Q: The target is a bacterial DUF370 domain-containing protein, possibly a single domain of it, with this sequence: MYLHIGMNVYLLSERIIGIFEASQFQSMISPEFLQHVTRVDHEHEANAVKSYVLTTSQEIHCSNVHCRTLKKRWRTDA

The starting design is an 80-residue minibinder: SNEENLAKVLVLIEPYLIEAKSVKENGDEDSLKSIRLMRKLIKKYAKSEKVKEYALEKLKKQAKYNPQVKELYDEIAALS

Here is the predicted structure of the unmutated complex.
């Protein structure tokens, strides 16, 4: 099953560990954390990142979709 | 290895997710789901001595102040 995170991007739902609001995510990370993950920007418009999605592939996907919306989609994909 | 790196990523952020006001005060179900999955993955890969040592080192400080982090710390320390 796939989760649409905006910008025509789809992630495998079983690979999602967590979905975070941008401000919450910034409070949770450190330089050491960033050394272990790959940031995936799906931008082709203004830099209005609203959510981050952490995957089992150690990727942090940026999304312009509100975290509440992505979490709702994630709950209904189960 | 990639699995060891995943466990390290999760050890670094899981304590801060537990400390989040939405989780501590409101029981945010999506964050609780994430915490359960993170803990499962951390414990799975902490059977490796390298991951176990890393996890205990990074959790030690917060385990002194947060009973939920202490619980994870103790579970990891008990792995053989």
């Amino acid at each position: 099953m796939y989760l649409h995170i905006g910008m025509n991007v789809y992630l495998l739902s079983e690979r999602i560990i967590g979905i975070f609001e941008a401000s919450q995510f910034q409070s949770m990370i450190s330089p050491e954390f960033l050394q272990h993950v790959t940031r995936v920007d799906h931008e082709h418009e203004a830099n209005a990142v609203k959510s981050y999605v952490l995957t089992t592939s150690q990727e942090i996907h940026c999304s312009n979709v509100h975290c509440r919306t992505l979490k709702k989609r994630w709950r209904t994909d189960a | 290895s990639n699995e060891e790196n995943l466990a390290k990523v999760l050890v670094l952020i899981e304590p801060y997710l537990i400390e989040a006001k939405s989780v501590k005060e409101n029981g945010d179900e999506d964050s609780l789901k994430s915490i359960r999955l993170m803990r499962k993955l951390i414990k799975k890969y902490a059977k490796s001595e390298k991951v176990k040592e890393y996890a205990l080192e990074k959790l030690k400080k917060q385990a002194k102040y947060n009973p939920q982090v202490k619980e994870l710390y103790d579970e990891i320390a008990a792995l053989s």

How does it sit on the target?

A: All structures and binding changes here are computed predictions, not measurements. Binder helix 1 lays V9, L12, I13, Y16 and L17 across a largely hydrophobic surface that includes target F20, M28 and F33, while binder L6 meets target T56 and Q58. Binder L10 and, from helix 3, L37 and M38 gather around target I17, a strand residue whose backbone hydrogen-bonds to binder S34. Binder K33 rests against target W74. Salt bridges join binder D28, D30 and K58 to target K71, R75 and E32, respectively.

Q: In which direction do M38L and K58R shift affinity?

A: Downward; predicted affinity drops sharply. Binder L38 still touches target I17, but R58 in helix 4 loses the lysine's salt bridge to target E32, and the binder sits differently. Either substitution could be responsible. The start remains the running best.

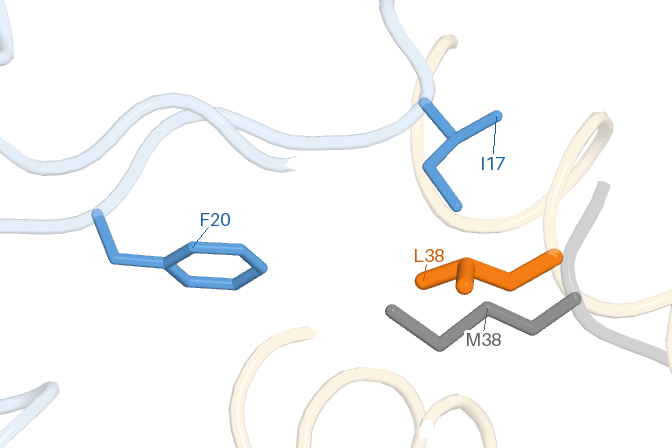
Binder M38L is shown near target I17 and F20, with the old side chain gray, the new one orange and target residues blue. In every panel, a dashed line is a polar contact in that particular model; the discussion ignores those that don't recur across predictions.

Q: Do Y16Q and L37I disrupt association with the target?

A: No, the model has them promoting it. Binder Q16 keeps the tyrosine's contact with target M28, while I37 holds target I17 and adds W74. Binder I13 also gains target F25. Isoleucine branches closer to the backbone than leucine and may fit this hydrophobic spot better, though neither substitution is isolated. Both carry forward into the new running best.

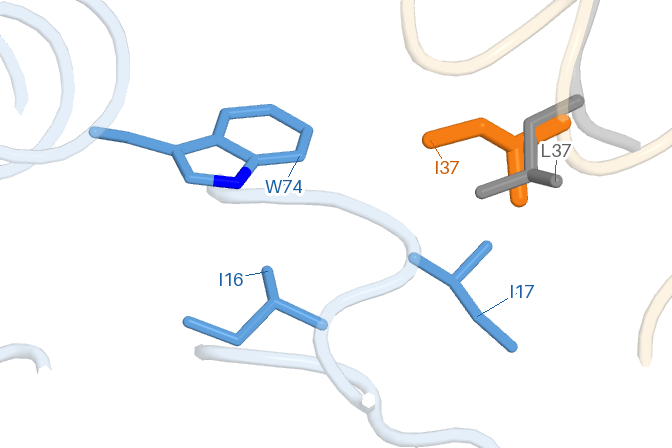
Binder L37I is shown with target I16, I17 and W74.

Q: How would you describe the impact of I13Y and S22Y on binding?

A: Strongly negative, by prediction. Binder Y13 retains target M28 and F33 but loses F25, perhaps because a larger, hydroxyl-bearing ring fits poorly there. In helix 2, Y22 gives up the serine's faint contact with target Q24. Binder M38 gains target F20, but the design is set aside.

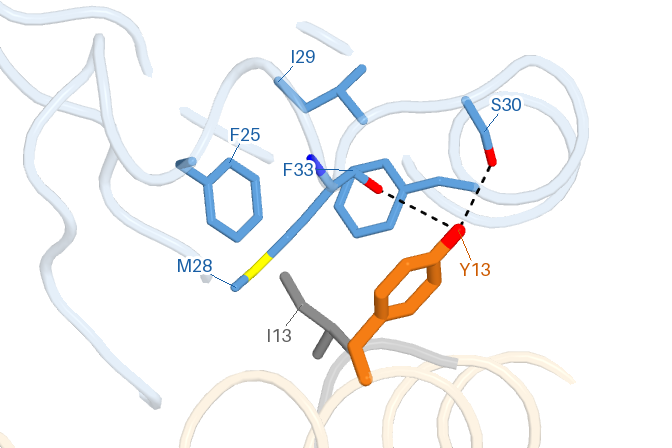
Binder I13Y appears among target F25, M28 and F33.

Q: Is binding diminished in the design with E3K and V9A?

A: No, it is predicted to be about the same. In helix 1, A9 keeps target F33 and H36 but no longer reaches V37 or L54, and binder I13 loses target F25. Binder K3 trades the glutamate's slight touch on target Q58 for a hydrogen bond to the T56 backbone, and binder Y54 gains one to target H36. Gains may offset losses. Neither substitution is kept.

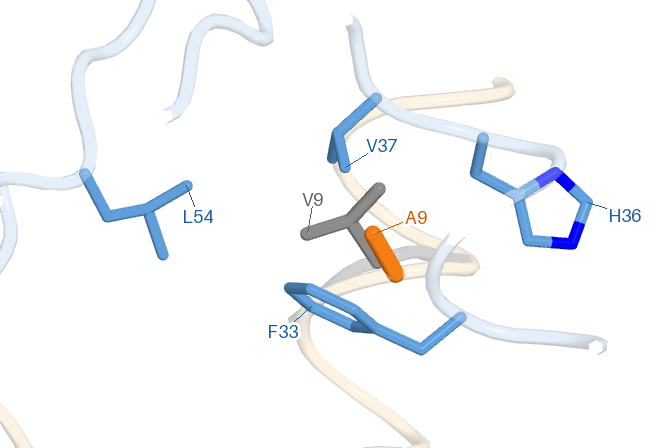
Binder V9A is drawn with target F33, H36, V37 and L54.

Q: Where do S34Y and M38A belong: stronger binder, weaker binder or no change?

A: A much weaker binder is predicted. Binder S34 hydrogen-bonds to the backbone of target I17, and M38 lies against that residue. With both replaced, the model cannot place the binder reliably. Tyrosine may crowd the strand while alanine removes hydrophobic contact. The running best stands.

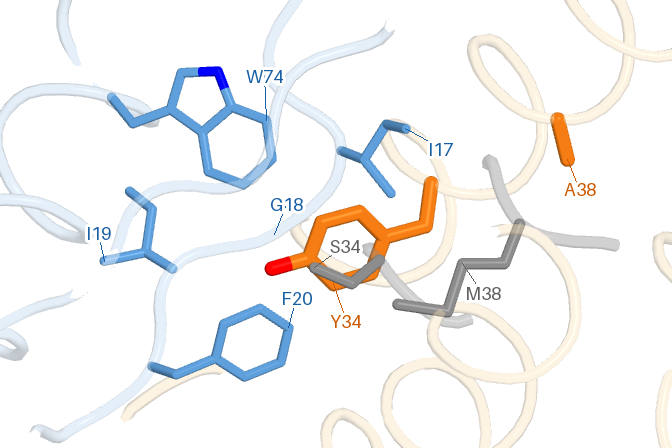
Binder S34Y and M38A are shown by target I17 through F20 and W74.

Q: Which way does affinity move with E3A and Q16Y?

A: Steeply downward, in the model. Binder A3 loses a marginal contact with target Q58, while Y16 meets target M28 as glutamine does. Elsewhere, binder N2 loses its backbone hydrogen bond to target Q58, and binder L17 loses target M28, suggesting that helix 1 sits less snugly. Restoring the tyrosine cannot be blamed alone, and neither substitution carries forward.

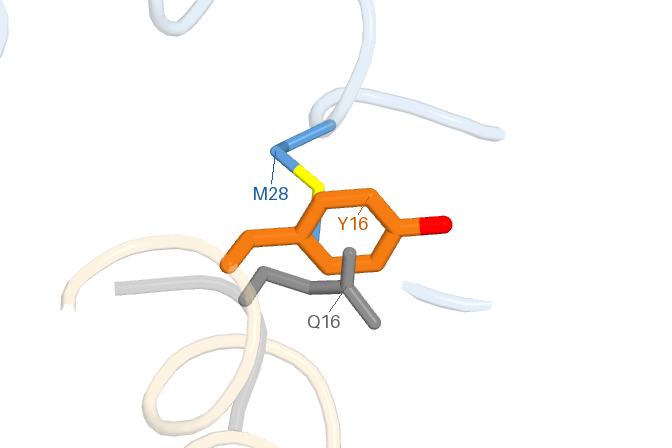
Binder Q16Y is shown beside target M28.

Q: Is association disrupted by D30N and Y54E?

A: Yes, severely, according to the prediction. In the running best, D30 in helix 3 lies against target K71 and forms a salt bridge with R75, while Y54 in helix 4 hydrogen-bonds to target E32. The new design has no dependable bound arrangement, so its contacts cannot explain the drop. It is discarded.

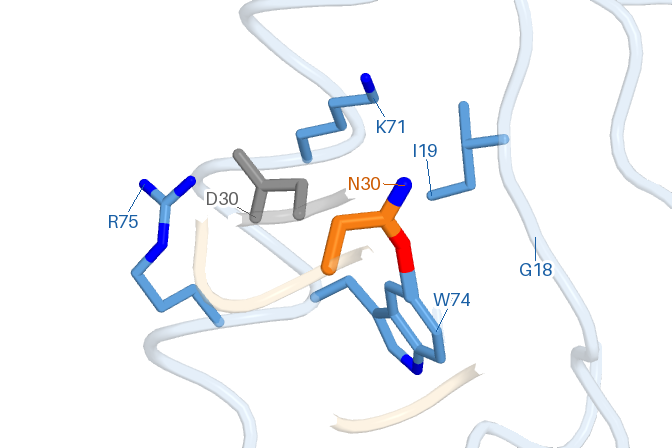
Binder D30N appears with target K71, W74 and R75.

Q: What impact do A20L and L41I have on binding?

A: A large negative one is expected. Binder A20, in a loop, grazes target Q24, whereas L20 finds no lasting partner. In helix 3, L41 rests against target I17, which I41 only brushes. The binder also sits differently, possibly from added bulk in the loop or altered branching in the helix. The running best is unchanged.

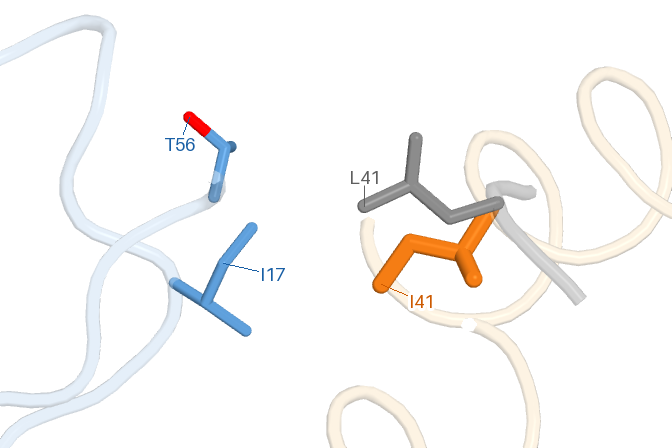
Binder L41I is drawn with target I17 and T56.

Q: Do N5H and L6T diminish binding?

A: Yes, predicted binding is greatly diminished. Early in helix 1, N5 lightly touches target H36 and Q58, and L6 nestles against target T56 and Q58. After substitution, the binder's placement is uncertain. Threonine is shorter, more polar and less helix-friendly than leucine, which may matter, though histidine could contribute. Neither is kept.

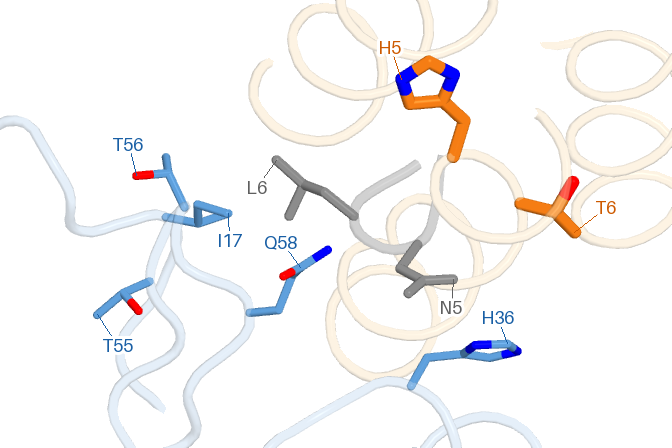
Binder L6T and N5H are laid onto the earlier design's pose near target H36, T56 and Q58.

Q: Do L17Q and K33Q make this a better binder?

A: No, a far worse one in the model. Binder L17 contacts target F20 and M28, and binder K33 lies against target W74; with the glutamines, no reliable complex emerges. A polar amide may suit the hydrophobic patch poorly, and glutamine offers tryptophan less hydrocarbon than lysine does. The running best stays.

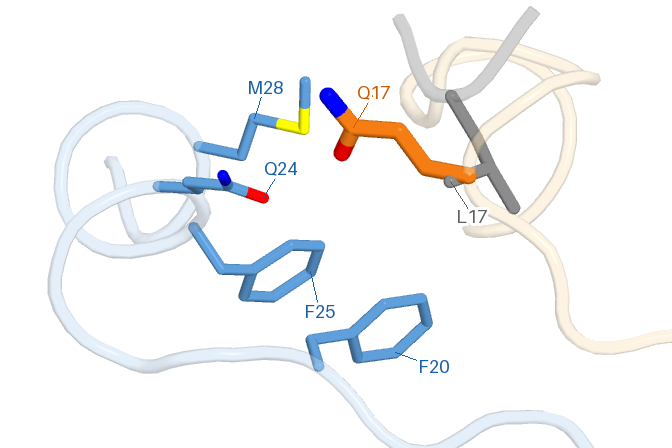
Binder L17Q is shown among target F20, Q24, F25 and M28.

Q: How would you sort S34E with M38W: stronger, weaker or unchanged?

A: Much weaker, by prediction. The serine's hydrogen bond and the methionine's packing both involve target I17, and with larger replacements the model finds no convincing fit. Space beside the strand may be tight, but the two effects cannot be separated. This design is dropped.

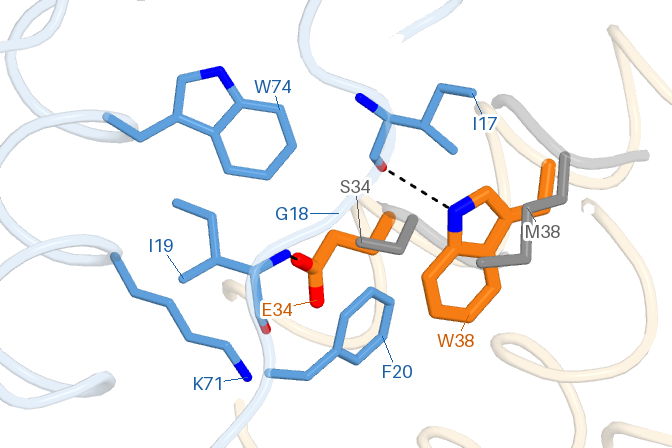
Binder S34E and M38W appear with target I17 through F20, K71 and W74.

Q: In which direction do D30S and Y54E shift affinity?

A: Neither; predicted affinity is about unchanged. Binder S30 loses the salt bridge to target R75 but touches K71 and W74. Binder E54 loses the hydrogen bond to target E32, and binder L6 loses target T56. Those interactions therefore look dispensable here. This design differs from the one with D30N and Y54E only at position 30, so serine suits that setting better than asparagine, perhaps through its smaller size. The running best is retained.

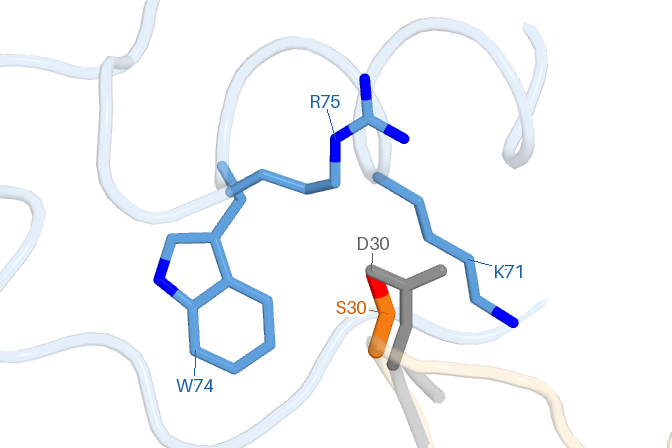
Binder D30S is drawn beside target K71, W74 and R75.

Q: Do K33L and K58H disrupt association?

A: Yes, heavy disruption is predicted. Binder K33 lies against target W74 and binder K58 pairs with target E32, but their replacements cannot be located with confidence. Leucine lacks lysine's reach and histidine is mostly uncharged, so long, positive side chains may help at one or both sites. Both lysines stay in the running best.

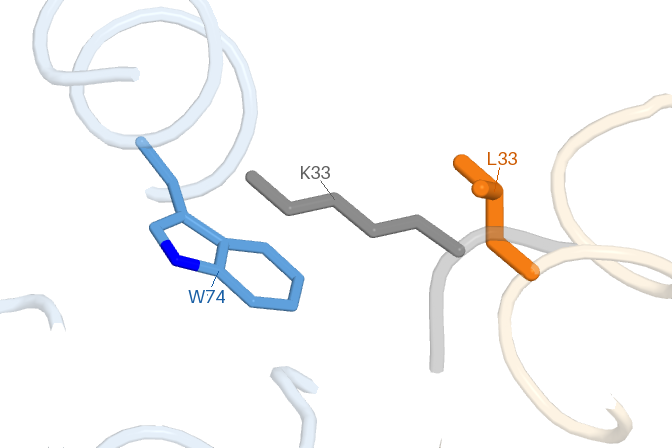
Binder K33L is laid onto the earlier design's pose beside target W74.

Q: How would you describe the effect of N2S and S80H?

A: Very negative for predicted binding. Binder N2 hydrogen-bonds through its backbone to target Q58, and S80, at the binder's end, has no stable target contact. The new design has no trustworthy placement, which the contacts do not explain. It is set aside.

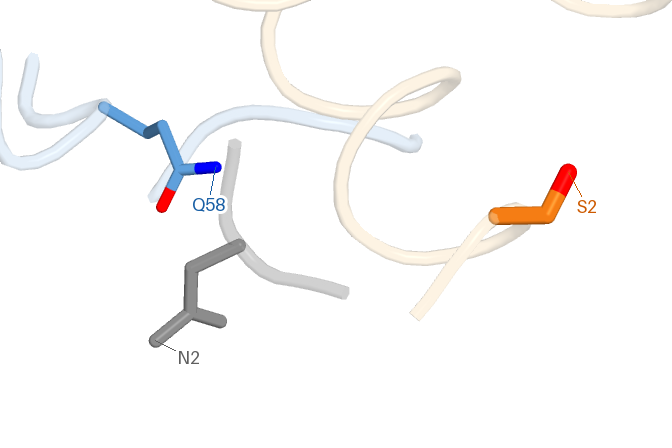
Binder N2S is overlaid on the earlier design's pose next to target Q58.

Q: Is binding diminished with L10K and I37L?

A: Yes, greatly, in the prediction. Binder L10 and I37 both press against target I17, with I37 also reaching target W74, and after substitution the model settles on no clear complex. The starting design accommodates L37, so a charge beside hydrophobic target I17 is the likelier problem, though that is an inference. Neither substitution is kept.

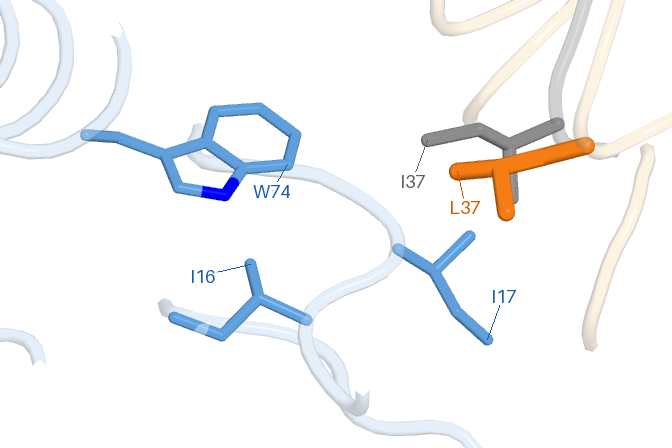
Binder I37L appears with target I16, I17 and W74.

Q: Do D30S and S34H make a better binder?

A: No, a far worse one is predicted. Binder D30 engages target K71 and R75, and binder S34 bonds to the target I17 backbone; where their replacements sit is unclear. Since D30S is tolerated alongside Y54E, suspicion falls on histidine, which, like tyrosine and glutamate, may be too large at position 34. The running best holds.

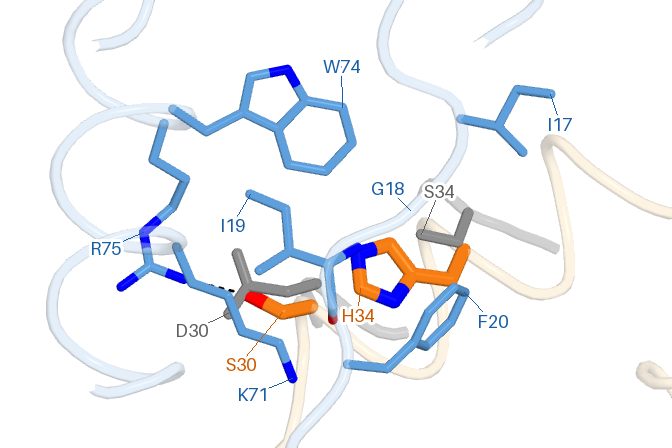
Binder S34H and D30S are shown with target I17 through F20, K71, W74 and R75.

Q: Which bin takes S31D and K33R: stronger binder, weaker binder or no change?

A: Stronger binder, by prediction. In helix 3, S31 only skims target K71, whereas D31 forms a salt bridge with it. Binder R33 preserves the lysine's packing against target W74 and adds a hydrogen bond to its backbone. Aspartate complements the target's positive charge, and arginine combines reach with hydrogen-bond donors, so either or both may help. Both carry forward.

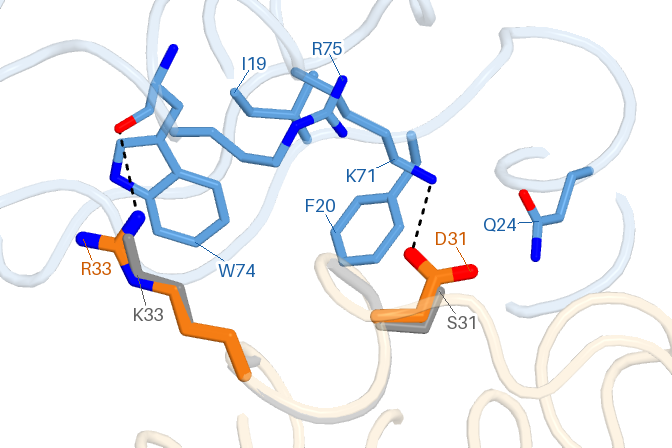
Binder K33R and S31D are drawn near target K71, W74 and R75.

Q: Which design is best overall?

A: The one carrying Y16Q, S31D, K33R and L37I, which is predicted to bind far better than the start, with a confidently modelled interface: SNEENLAKVLVLIEPQLIEAKSVKENGDEDDLRSIRIMRKLIKKYAKSEKVKEYALEKLKKQAKYNPQVKELYDEIAALS

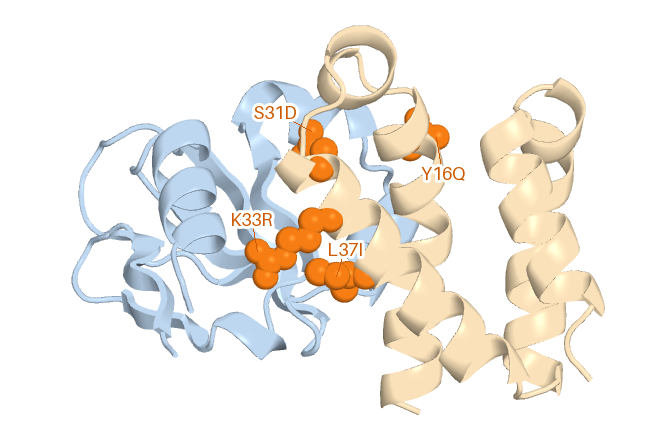
The whole final complex shows the target in pale blue and the binder in pale orange, with side chains that differ from the start as orange spheres.

Q: What does this target want from a binder?

A: The predictions favor aliphatic side chains along helix 1: L6 against target T56 and Q58, and I13 and L17 on the patch formed by target F20, F25, M28 and F33, with binder Q16 alongside. They also favor surrounding target I17 with hydrophobic binder L10, I37, M38 and L41, while a small S34 bonds to its backbone. Near target K71 and R75, they favor acidic binder residues, including D31, with a long, hydrogen-bonding R33 against target W74.

Binder positions 3, 9, 30 and 54 show some latitude, depending on the replacement. The predictions argue against bulk at binder positions 13 and 34, polar or charged side chains at 6, 10 and 17, and replacing M38 or K58. Because the substitutions come in pairs, most of these single-position preferences remain inferences.